Scientist: The target is the mercuric transport protein periplasmic component from Alphaproteobacteria: MKSLLYATVSAIYLLAPGAVFAAEKTVRIEVTGLFCASCPYIAAKAITSVKSAKITDGFYDADRELAQFVVQFDDEVTTVQAIVQSPVEYGYPTTIVEQPPEKS

The starting nanobody, numbered sequentially, is: QVQLQESGGGLVQAGDSLRLSCAASGRTGSIKYMGWFRQAPGKEREFVAASGSSTYYADSVKGRFTISRNNAKNTVYLQMNSLKPEDTAVYYCVALVMTPIGGTSVFRIREYWGQGTQVTVSS

Predicted complex (target, then binder):
């Protein structure tokens, strides 16, 4: 029984070492001007093309022509400013949404 | 929930071709966009190609790579021709999912990533 448990723990360590050591940050941004069906896709692609950035959650409101994205990133690789600027380069105004401390 | 399964990576020589596949499973009816990113060892992840309402390519792969999609199978393909050593990387499949929230014009957005498939181009 103990040897099986140790093998399981070893597999867990192998699966997580790189991801755990990186102190990933999260920011919520609001992107506006999303007037077309493809606009939220273009904004999302812009954000995801920023080094280390990944979208983990968000919403798109077609009637208000806006989206919010929760973006995970490595702050040793990129900045919140670079993330915010990425949809702006496509003409989509973007701002930081202040986040409550629940999950960030 | 969407799961992505990449296949088709391997070791090839410069000038060779390789075709990557990425099959999506789960709640695939809400996938709006599928594409590929890559990351070489010690380098930053970069966009490669994507297919949705339109098709997009990074400048570094235009004319050599072709993305295509089989919507019935929820599968995206990356045909990689004239491979170069600088194309060596782990290739990740990515899907953008937009799911309606209730009966409104508001959609939840999620981005899903595959585990990656290694492409190595020697010489």
């Amino acid at each position: 029984m103990k040897s099986l448990l140790y093998a399981t723990v070893s597999a867990i360590y192998l699966l997580a070492p790189g991801a755990v050591f990186a102190a990933e940050k999260t920011v919520r941004i609001e992107v506006t001007g999303l007037f077309c069906a493809s606009c939220p896709y273009i904004a999302a692609k812009a954000i995801t093309s920023v080094k280390s950035a990944k979208i983990t959650d968000g919403f798109y409101d077609a009637d208000r022509e806006l989206a919010q994205f929760v973006v995970q990133f490595d702050d040793e690789v990129t900045t919140v400013q670079a993330i915010v600027q990425s949809p702006v380069e496509y003409g989509y105004p973007t701002t930081i949404v202040e986040q409550p401390p629940e999950k960030s | 929930q969407v799961q992505l399964q990449e296949s088709g990576g391997g070791l090839v020589q410069a000038g060779d071709s390789l075709r990557l596949s990425c099959a999506a499973s789960g709640r695939t009816g809400s996938i709006k966009y599928m594409g590929w990113f890559r990351q070489a060892p010690g380098k930053e992840r970069e966009f490669v190609a994507a297919s949705g309402s339109s098709t997009y390519y990074a400048d570094s792969v235009k004319g050599r790579f072709t993305i295509s999609r089989n919507n019935a199978k929820n599968t995206v393909y990356l045909q990689m021709n004239s491979l170069k050593p600088e194309d060596t990387a782990v290739y990740y499949c990515v899907a953008l999912v937009m799911t309606p929230i209730g009966g409104t014009s508001v959609f939840r957005i999620r981005e899903y990533w595959g585990q990656g498939t290694q492409v190595t181009v020697s010489s």

However plausible they look, all structures and binding effects here are computed, not measured.

What does Y33K/F107Y do in the first round?

Colleague: It gives a large predicted loss. The binder's Tyr33, in CDR1, lies against the target's Tyr41 and Lys45, while lysine keeps only Tyr41 and may be repelled by Lys45. In CDR3, Tyr107 retains phenylalanine's packing and backbone hydrogen bond with the target's Tyr60. The binder's Met98 and Arg110 also lose contact with the target's Pro40 and Asp57, respectively. The starting design remains the parent.

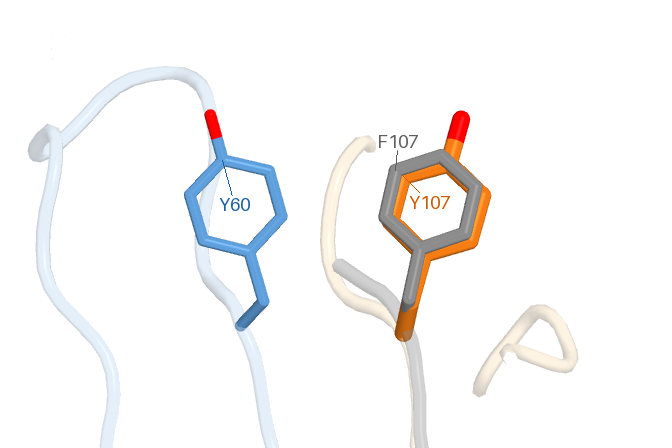
F107Y beside the target's Tyr60, with the old side chain gray, the new one orange and target residues blue. Dashes in these pictures mark polar contacts in a single prediction; only those that persist from model to model count as bonds in the text.

Scientist: What about L96H/R108P, both in CDR3?

Colleague: That variant is far less likely to bind, by the model, and has no reliable pose. The parent's Leu96 rests on Tyr41 and Ala44 of a target helix, and its Arg108 forms a salt bridge with the target's Asp57. Histidine adds polarity and proline constrains the backbone, so either could be responsible.

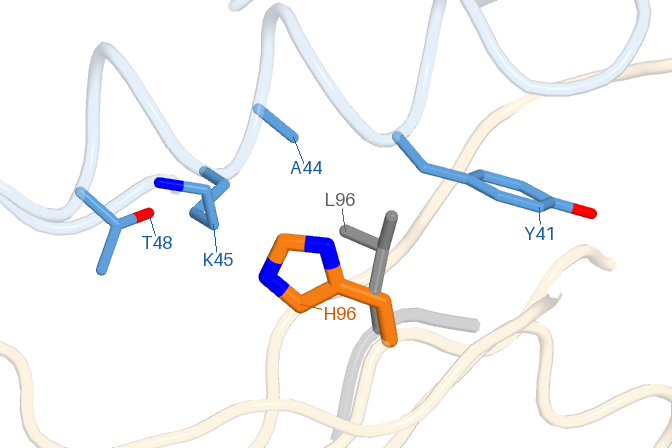
L96H, overlaid on the parent's pose, near the target's Tyr41, Ala44, Lys45 and Thr48.

Scientist: And Y33N/S105K?

Colleague: Predicted binding is about the same, so the parent stays. Asn33 keeps the target's Tyr41 but loses Lys45, suggesting that contact is dispensable. In CDR3, Lys105 preserves serine's backbone hydrogen bond with the target's Ala62 and trades the hydrogen bond to Asp63 for packing.

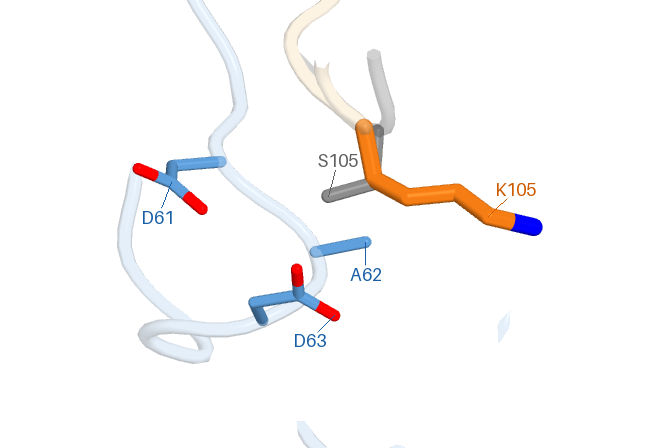
S105K beside the target's Asp61, Ala62 and Asp63.

Scientist: How does L96R fare alone?

Colleague: It is predicted to destabilize the complex greatly, and no dependable pose emerges. Leucine's nonpolar contact with the target's Tyr41 and Ala44 probably makes a poor home for a long, charged side chain, especially with the target's Lys45 nearby.

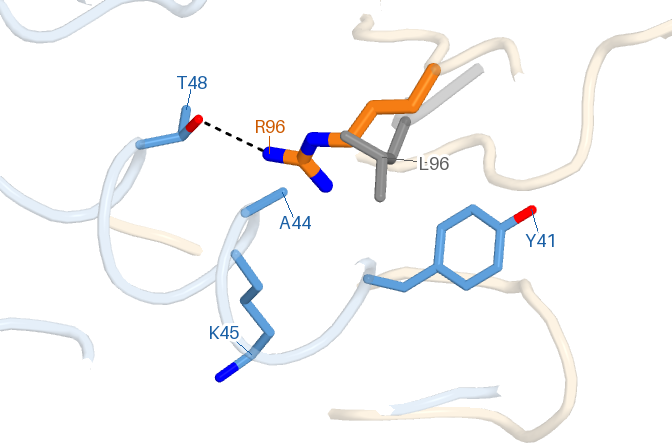
L96R with the target's Tyr41, Ala44, Lys45 and Thr48.

Scientist: What happens with Y56H/F107I?

Colleague: The model sees no real change, and neither is kept. In CDR2, Tyr56 leans on the target's Lys45, whereas histidine only grazes Tyr41. Ile107 keeps the backbone bond and packing with the target's Tyr60, so a ring seems optional there. The binder's Met98 loses Tyr60, while its Ser105 gains a hydrogen bond to the target's Asp61.

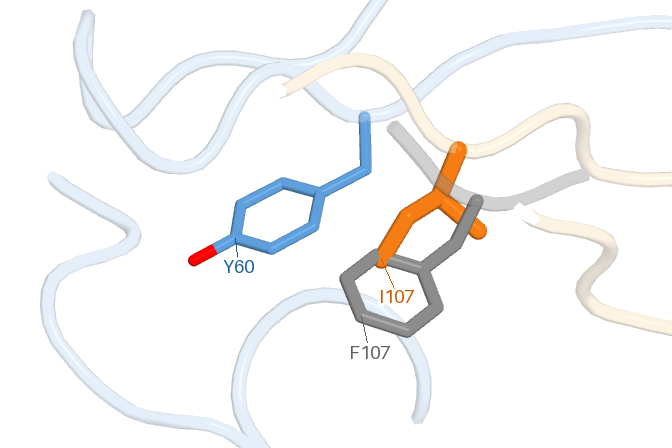
F107I next to the target's Tyr60.

Scientist: Next is R108D/I109Q.

Colleague: A large predicted loss, with no trustworthy pose. The parent's Ile109 makes a backbone hydrogen bond with the target's Gly58 and nestles against Gly58, Phe59, Tyr60 and Phe69. Glutamine would bring a polar amide to that largely aromatic patch, while Asp108 would turn the salt bridge with the target's Asp57 into repulsion. Their effects can't be separated.

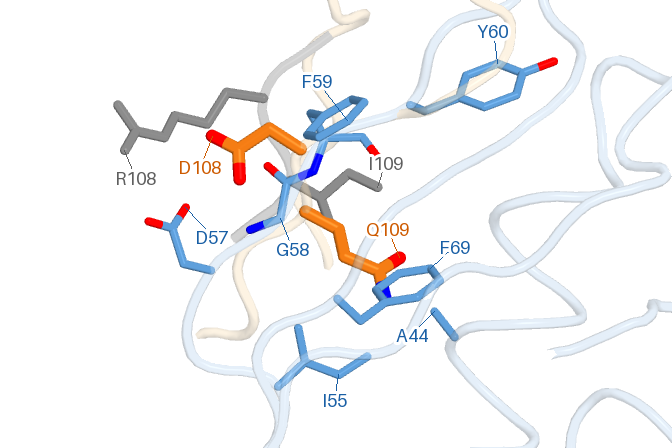
R108D/I109Q, overlaid on the parent's pose, near the target's Asp57, Gly58, Phe59, Tyr60 and Phe69.

Scientist: And R108G by itself?

Colleague: It is about as likely to bind as the parent, which stays. Glycine gives up the salt bridge to the target's Asp57 and merely brushes Gly58 and Phe59. That bridge apparently adds little, as is common for charge pairs exposed to water.

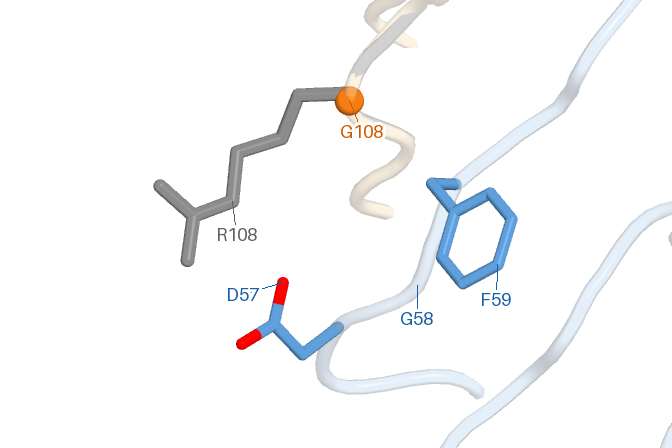
R108G beside the target's Asp57, Gly58 and Phe59.

Scientist: What of L96Q/R108G?

Colleague: This pair is predicted to destabilize the complex severely, leaving its pose uncertain. Since R108G alone is neutral, Gln96 is the likely cause. Like histidine and arginine, it puts polar groups where leucine meets the target's Tyr41 and Ala44.

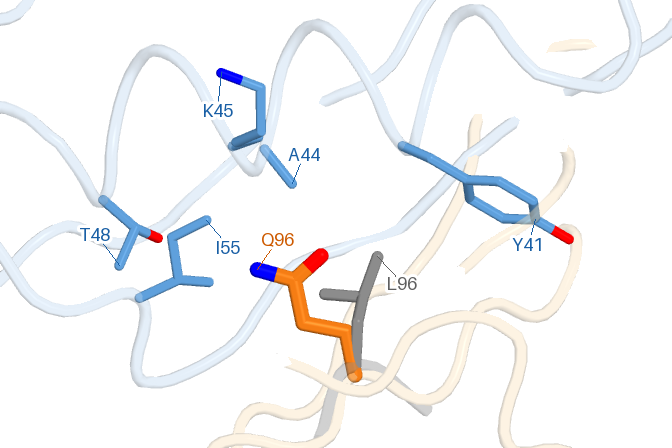
L96Q, overlaid on the parent's pose, near the target's Tyr41, Ala44, Lys45 and Thr48.

Scientist: How about V106L/F107L in CDR3?

Colleague: The prediction hardly moves, so neither carries forward. Leu106 sits against the target's Phe59 and Asp61 as valine does, and Leu107 keeps both kinds of contact with Tyr60. These conservative substitutions seem tolerated, although the binder's Ser105 loses its backbone bond to the target's Ala62 and Arg110 leaves Asp57.

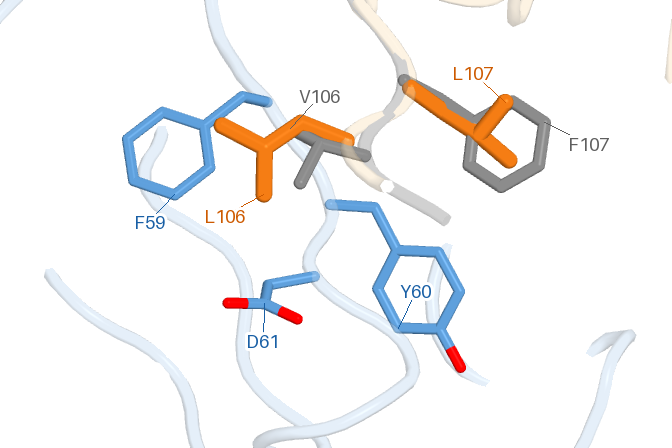
V106L/F107L against the target's Phe59, Tyr60 and Asp61.

Scientist: What does F107Y do alone?

Colleague: It is a predicted gain, and becomes the parent. Tyrosine has the same backbone bond and packing with the target's Tyr60 as phenylalanine, so the contacts don't explain the improvement. The result does point to Lys33 as the likely problem in the first round.

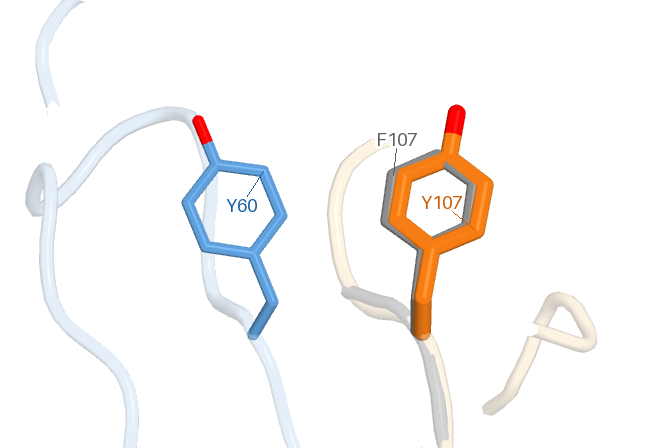
F107Y alongside the target's Tyr60.

Scientist: On that parent, S105G/R110K?

Colleague: By the model, it is less likely to bind. Gly105 keeps the backbone bond to the target's Ala62 but loses serine's hydrogen bond and packing with Asp63. Nearby in CDR3, Arg110 rests on the target's Asp57, while lysine only skims Thr56 and Asp57. Thinner contact with either aspartate, or a floppier loop, could account for it.

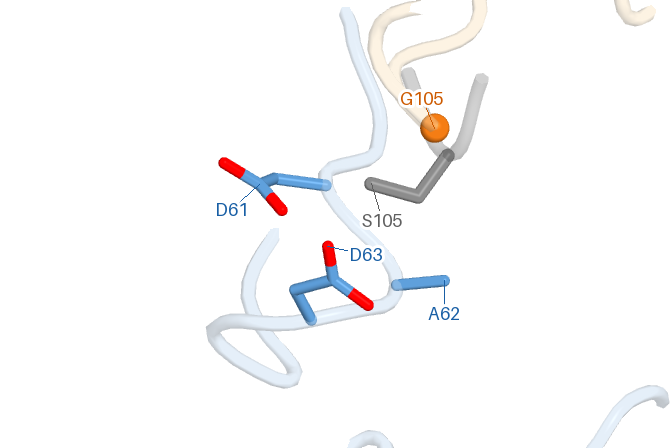
S105G near the target's Asp61, Ala62 and Asp63.

Scientist: And V106I/E111K?

Colleague: The predicted loss is large, and the model cannot place the binder with confidence. The parent's Glu111, in CDR3, packs against the target's Thr48 and Ile55, hydrogen bonding to Thr48 and the Ile55 backbone. Lysine reverses the charge near the target's Lys54. That looks more disruptive than adding a carbon at 106, though neither is isolated.

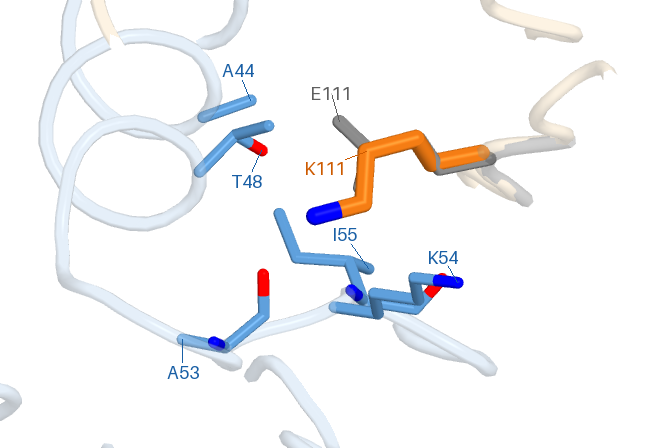
E111K, overlaid on the parent's pose, near the target's Thr48, Lys54 and Ile55.

Scientist: What comes of L96I/E111L?

Colleague: It is much less likely to bind, by the model. Ile96 loses the target's Tyr41 and scarcely reaches Ala44, so hydrophobicity without the right shape may not suffice. Leu111 still touches the target's Ile55, but loses Thr48 and glutamate's hydrogen bonds. Either change could contribute.

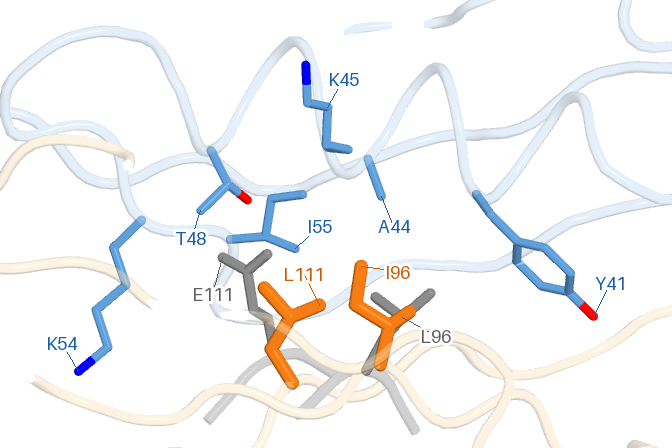
L96I/E111L with the target's Tyr41, Ala44, Thr48 and Ile55.

Scientist: And L96F/V106I?

Colleague: Together they are predicted to stabilize the complex, and both enter the parent. Phe96 keeps the target's Tyr41 and Ala44 and also reaches Pro40, while Ile106 retains Phe59 and Asp61. The binder's Tyr33 and Ser53 gain hydrogen bonds to the target's Ser38, and its Ala50 meets Tyr41. Its Glu111, though, loses the Thr48 packing and the bond to the Ile55 backbone. A broader nonpolar face on the helix is a plausible explanation, but the gain belongs to the pair.

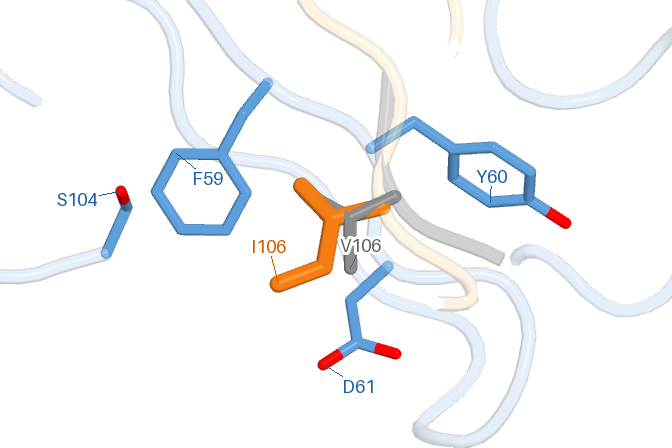
V106I beside the target's Phe59, Tyr60 and Asp61.

Scientist: What does S105R do?

Colleague: Predicted binding is essentially unchanged, so serine stays. In this parent it hydrogen bonds to the target's Asp61 and Asp63. Arginine exchanges those bonds for a salt bridge with Asp63 and keeps the backbone bond to Ala62, apparently an even trade.

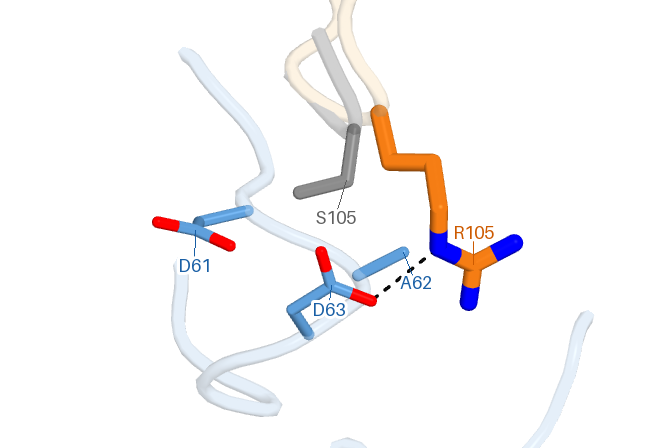
S105R with the target's Asp61, Ala62 and Asp63.

Scientist: How does Y33E/I106L compare?

Colleague: It brings a large predicted loss. Glu33 still touches the target's Tyr41 but lacks tyrosine's hydrogen bond to Ser38, and Leu106 keeps Asp61 but loses Phe59. Leucine is tolerated at 106 in an earlier pair, which casts some suspicion on the charge at 33, although the parent differs now.

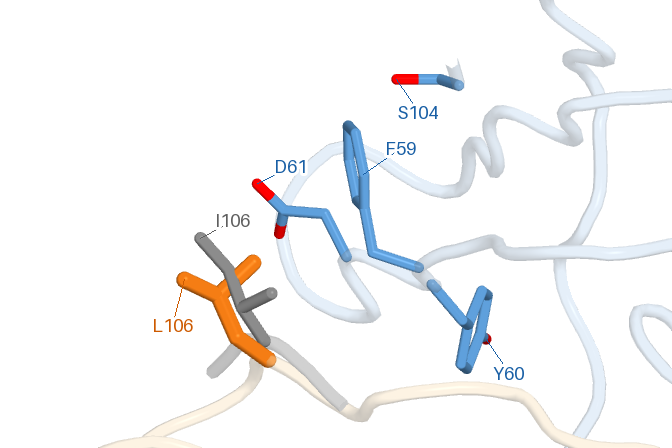
I106L near the target's Phe59, Tyr60 and Asp61.

Scientist: What about V97T/Y107G?

Colleague: The model makes it far less likely to bind. CDR3 position 97 has no steady target contact with either residue. Gly107 keeps the backbone bond to the target's Tyr60 but has no side chain to pack with, unlike every other residue tried there. Contacts shift elsewhere too: the binder's Tyr33 and Ser53 lose the target's Ser38 and Ala50 loses Tyr41, while its Lys32, Tyr56 and Glu111 pick up Tyr41, Ser38 and Thr48, respectively. Lost packing or an altered loop shape may be the cause.

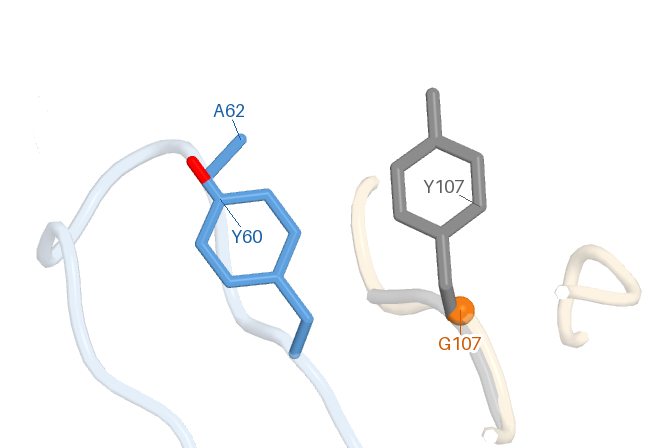
Y107G beside the target's Tyr60 and Ala62.

Scientist: And Y33R/R108N?

Colleague: That is predicted to destabilize the complex strongly, and the contacts don't show why. Arg33 keeps tyrosine's hydrogen bond to the target's Ser38 and its packing on Tyr41. Position 108 only brushes the target around Gly58 and Phe59, before and after. Still, each charged residue tried at 33 accompanies a large loss, whereas neutral asparagine does not.

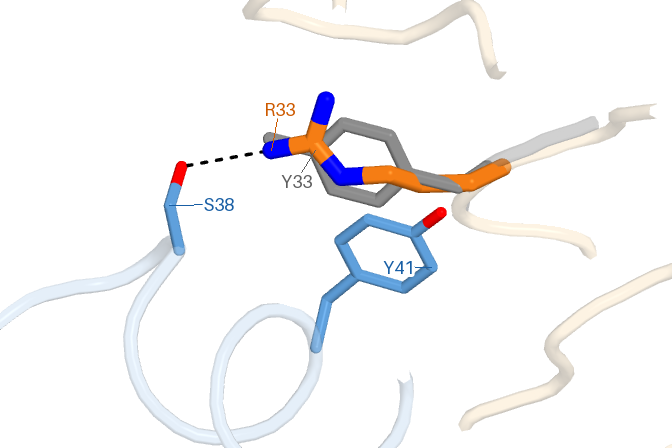
Y33R with the target's Ser38 and Tyr41.

Scientist: What does Y107F/E111L give?

Colleague: A predicted gain, and both are kept. The restored Phe107 holds the same contacts with the target's Tyr60. Leu111 drops glutamate's hydrogen bond to Thr48 but stays on Ile55, a natural partner for a nonpolar side chain. Since F107Y helps earlier and E111L appears in a losing pair, their effects may depend on the surrounding residues, perhaps Phe96.

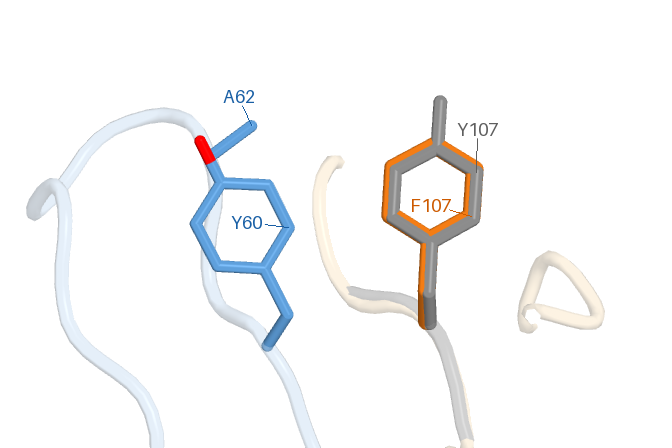
Y107F next to the target's Tyr60 and Ala62.

Scientist: Which design comes out best overall?

Colleague: That one, which carries L96F/V106I/E111L relative to the start. By the model it is far more likely to bind, and its interface is confidently predicted.

Its sequence is: QVQLQESGGGLVQAGDSLRLSCAASGRTGSIKYMGWFRQAPGKEREFVAASGSSTYYADSVKGRFTISRNNAKNTVYLQMNSLKPEDTAVYYCVAFVMTPIGGTSIFRIRLYWGQGTQVTVSS

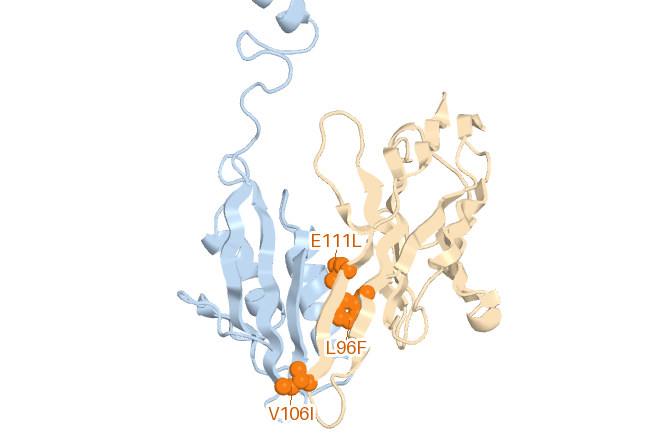
The final complex, with the target pale blue, the binder pale orange and side chains that differ from the start as orange spheres.

Scientist: So what does this target want from a binder?

Colleague: The predictions favor a largely nonpolar CDR3 spanning the target's helix and strand. Position 96 appears most demanding, with leucine or phenylalanine against the target's Tyr41 and Ala44. Along the strand, the binder's 107 and 109 make backbone bonds to Tyr60 and Gly58. The favored side chains are aromatic or bulky aliphatic at 107, isoleucine at 109, branched and nonpolar at 106, and, in the final setting, leucine at 111 against the target's Ile55.

Around that core, the predictions favor an uncharged residue at 33, with tyrosine reaching the target's Ser38 and Tyr41. At 105, serine, lysine and arginine all suit the acidic loop, and the salt bridge from 108 is dispensable. The binder's framework residues Phe37, Arg45, Phe47 and Trp113, never varied, contact the helix around the target's Lys45 and Thr48.

The clearest thing to avoid is a polar or charged residue at 96. On evidence from paired substitutions only, the predictions also disfavor isoleucine at 96, charge at 33, glycine at 105 or 107, proline or aspartate at 108, glutamine at 109 and lysine at 110 or 111.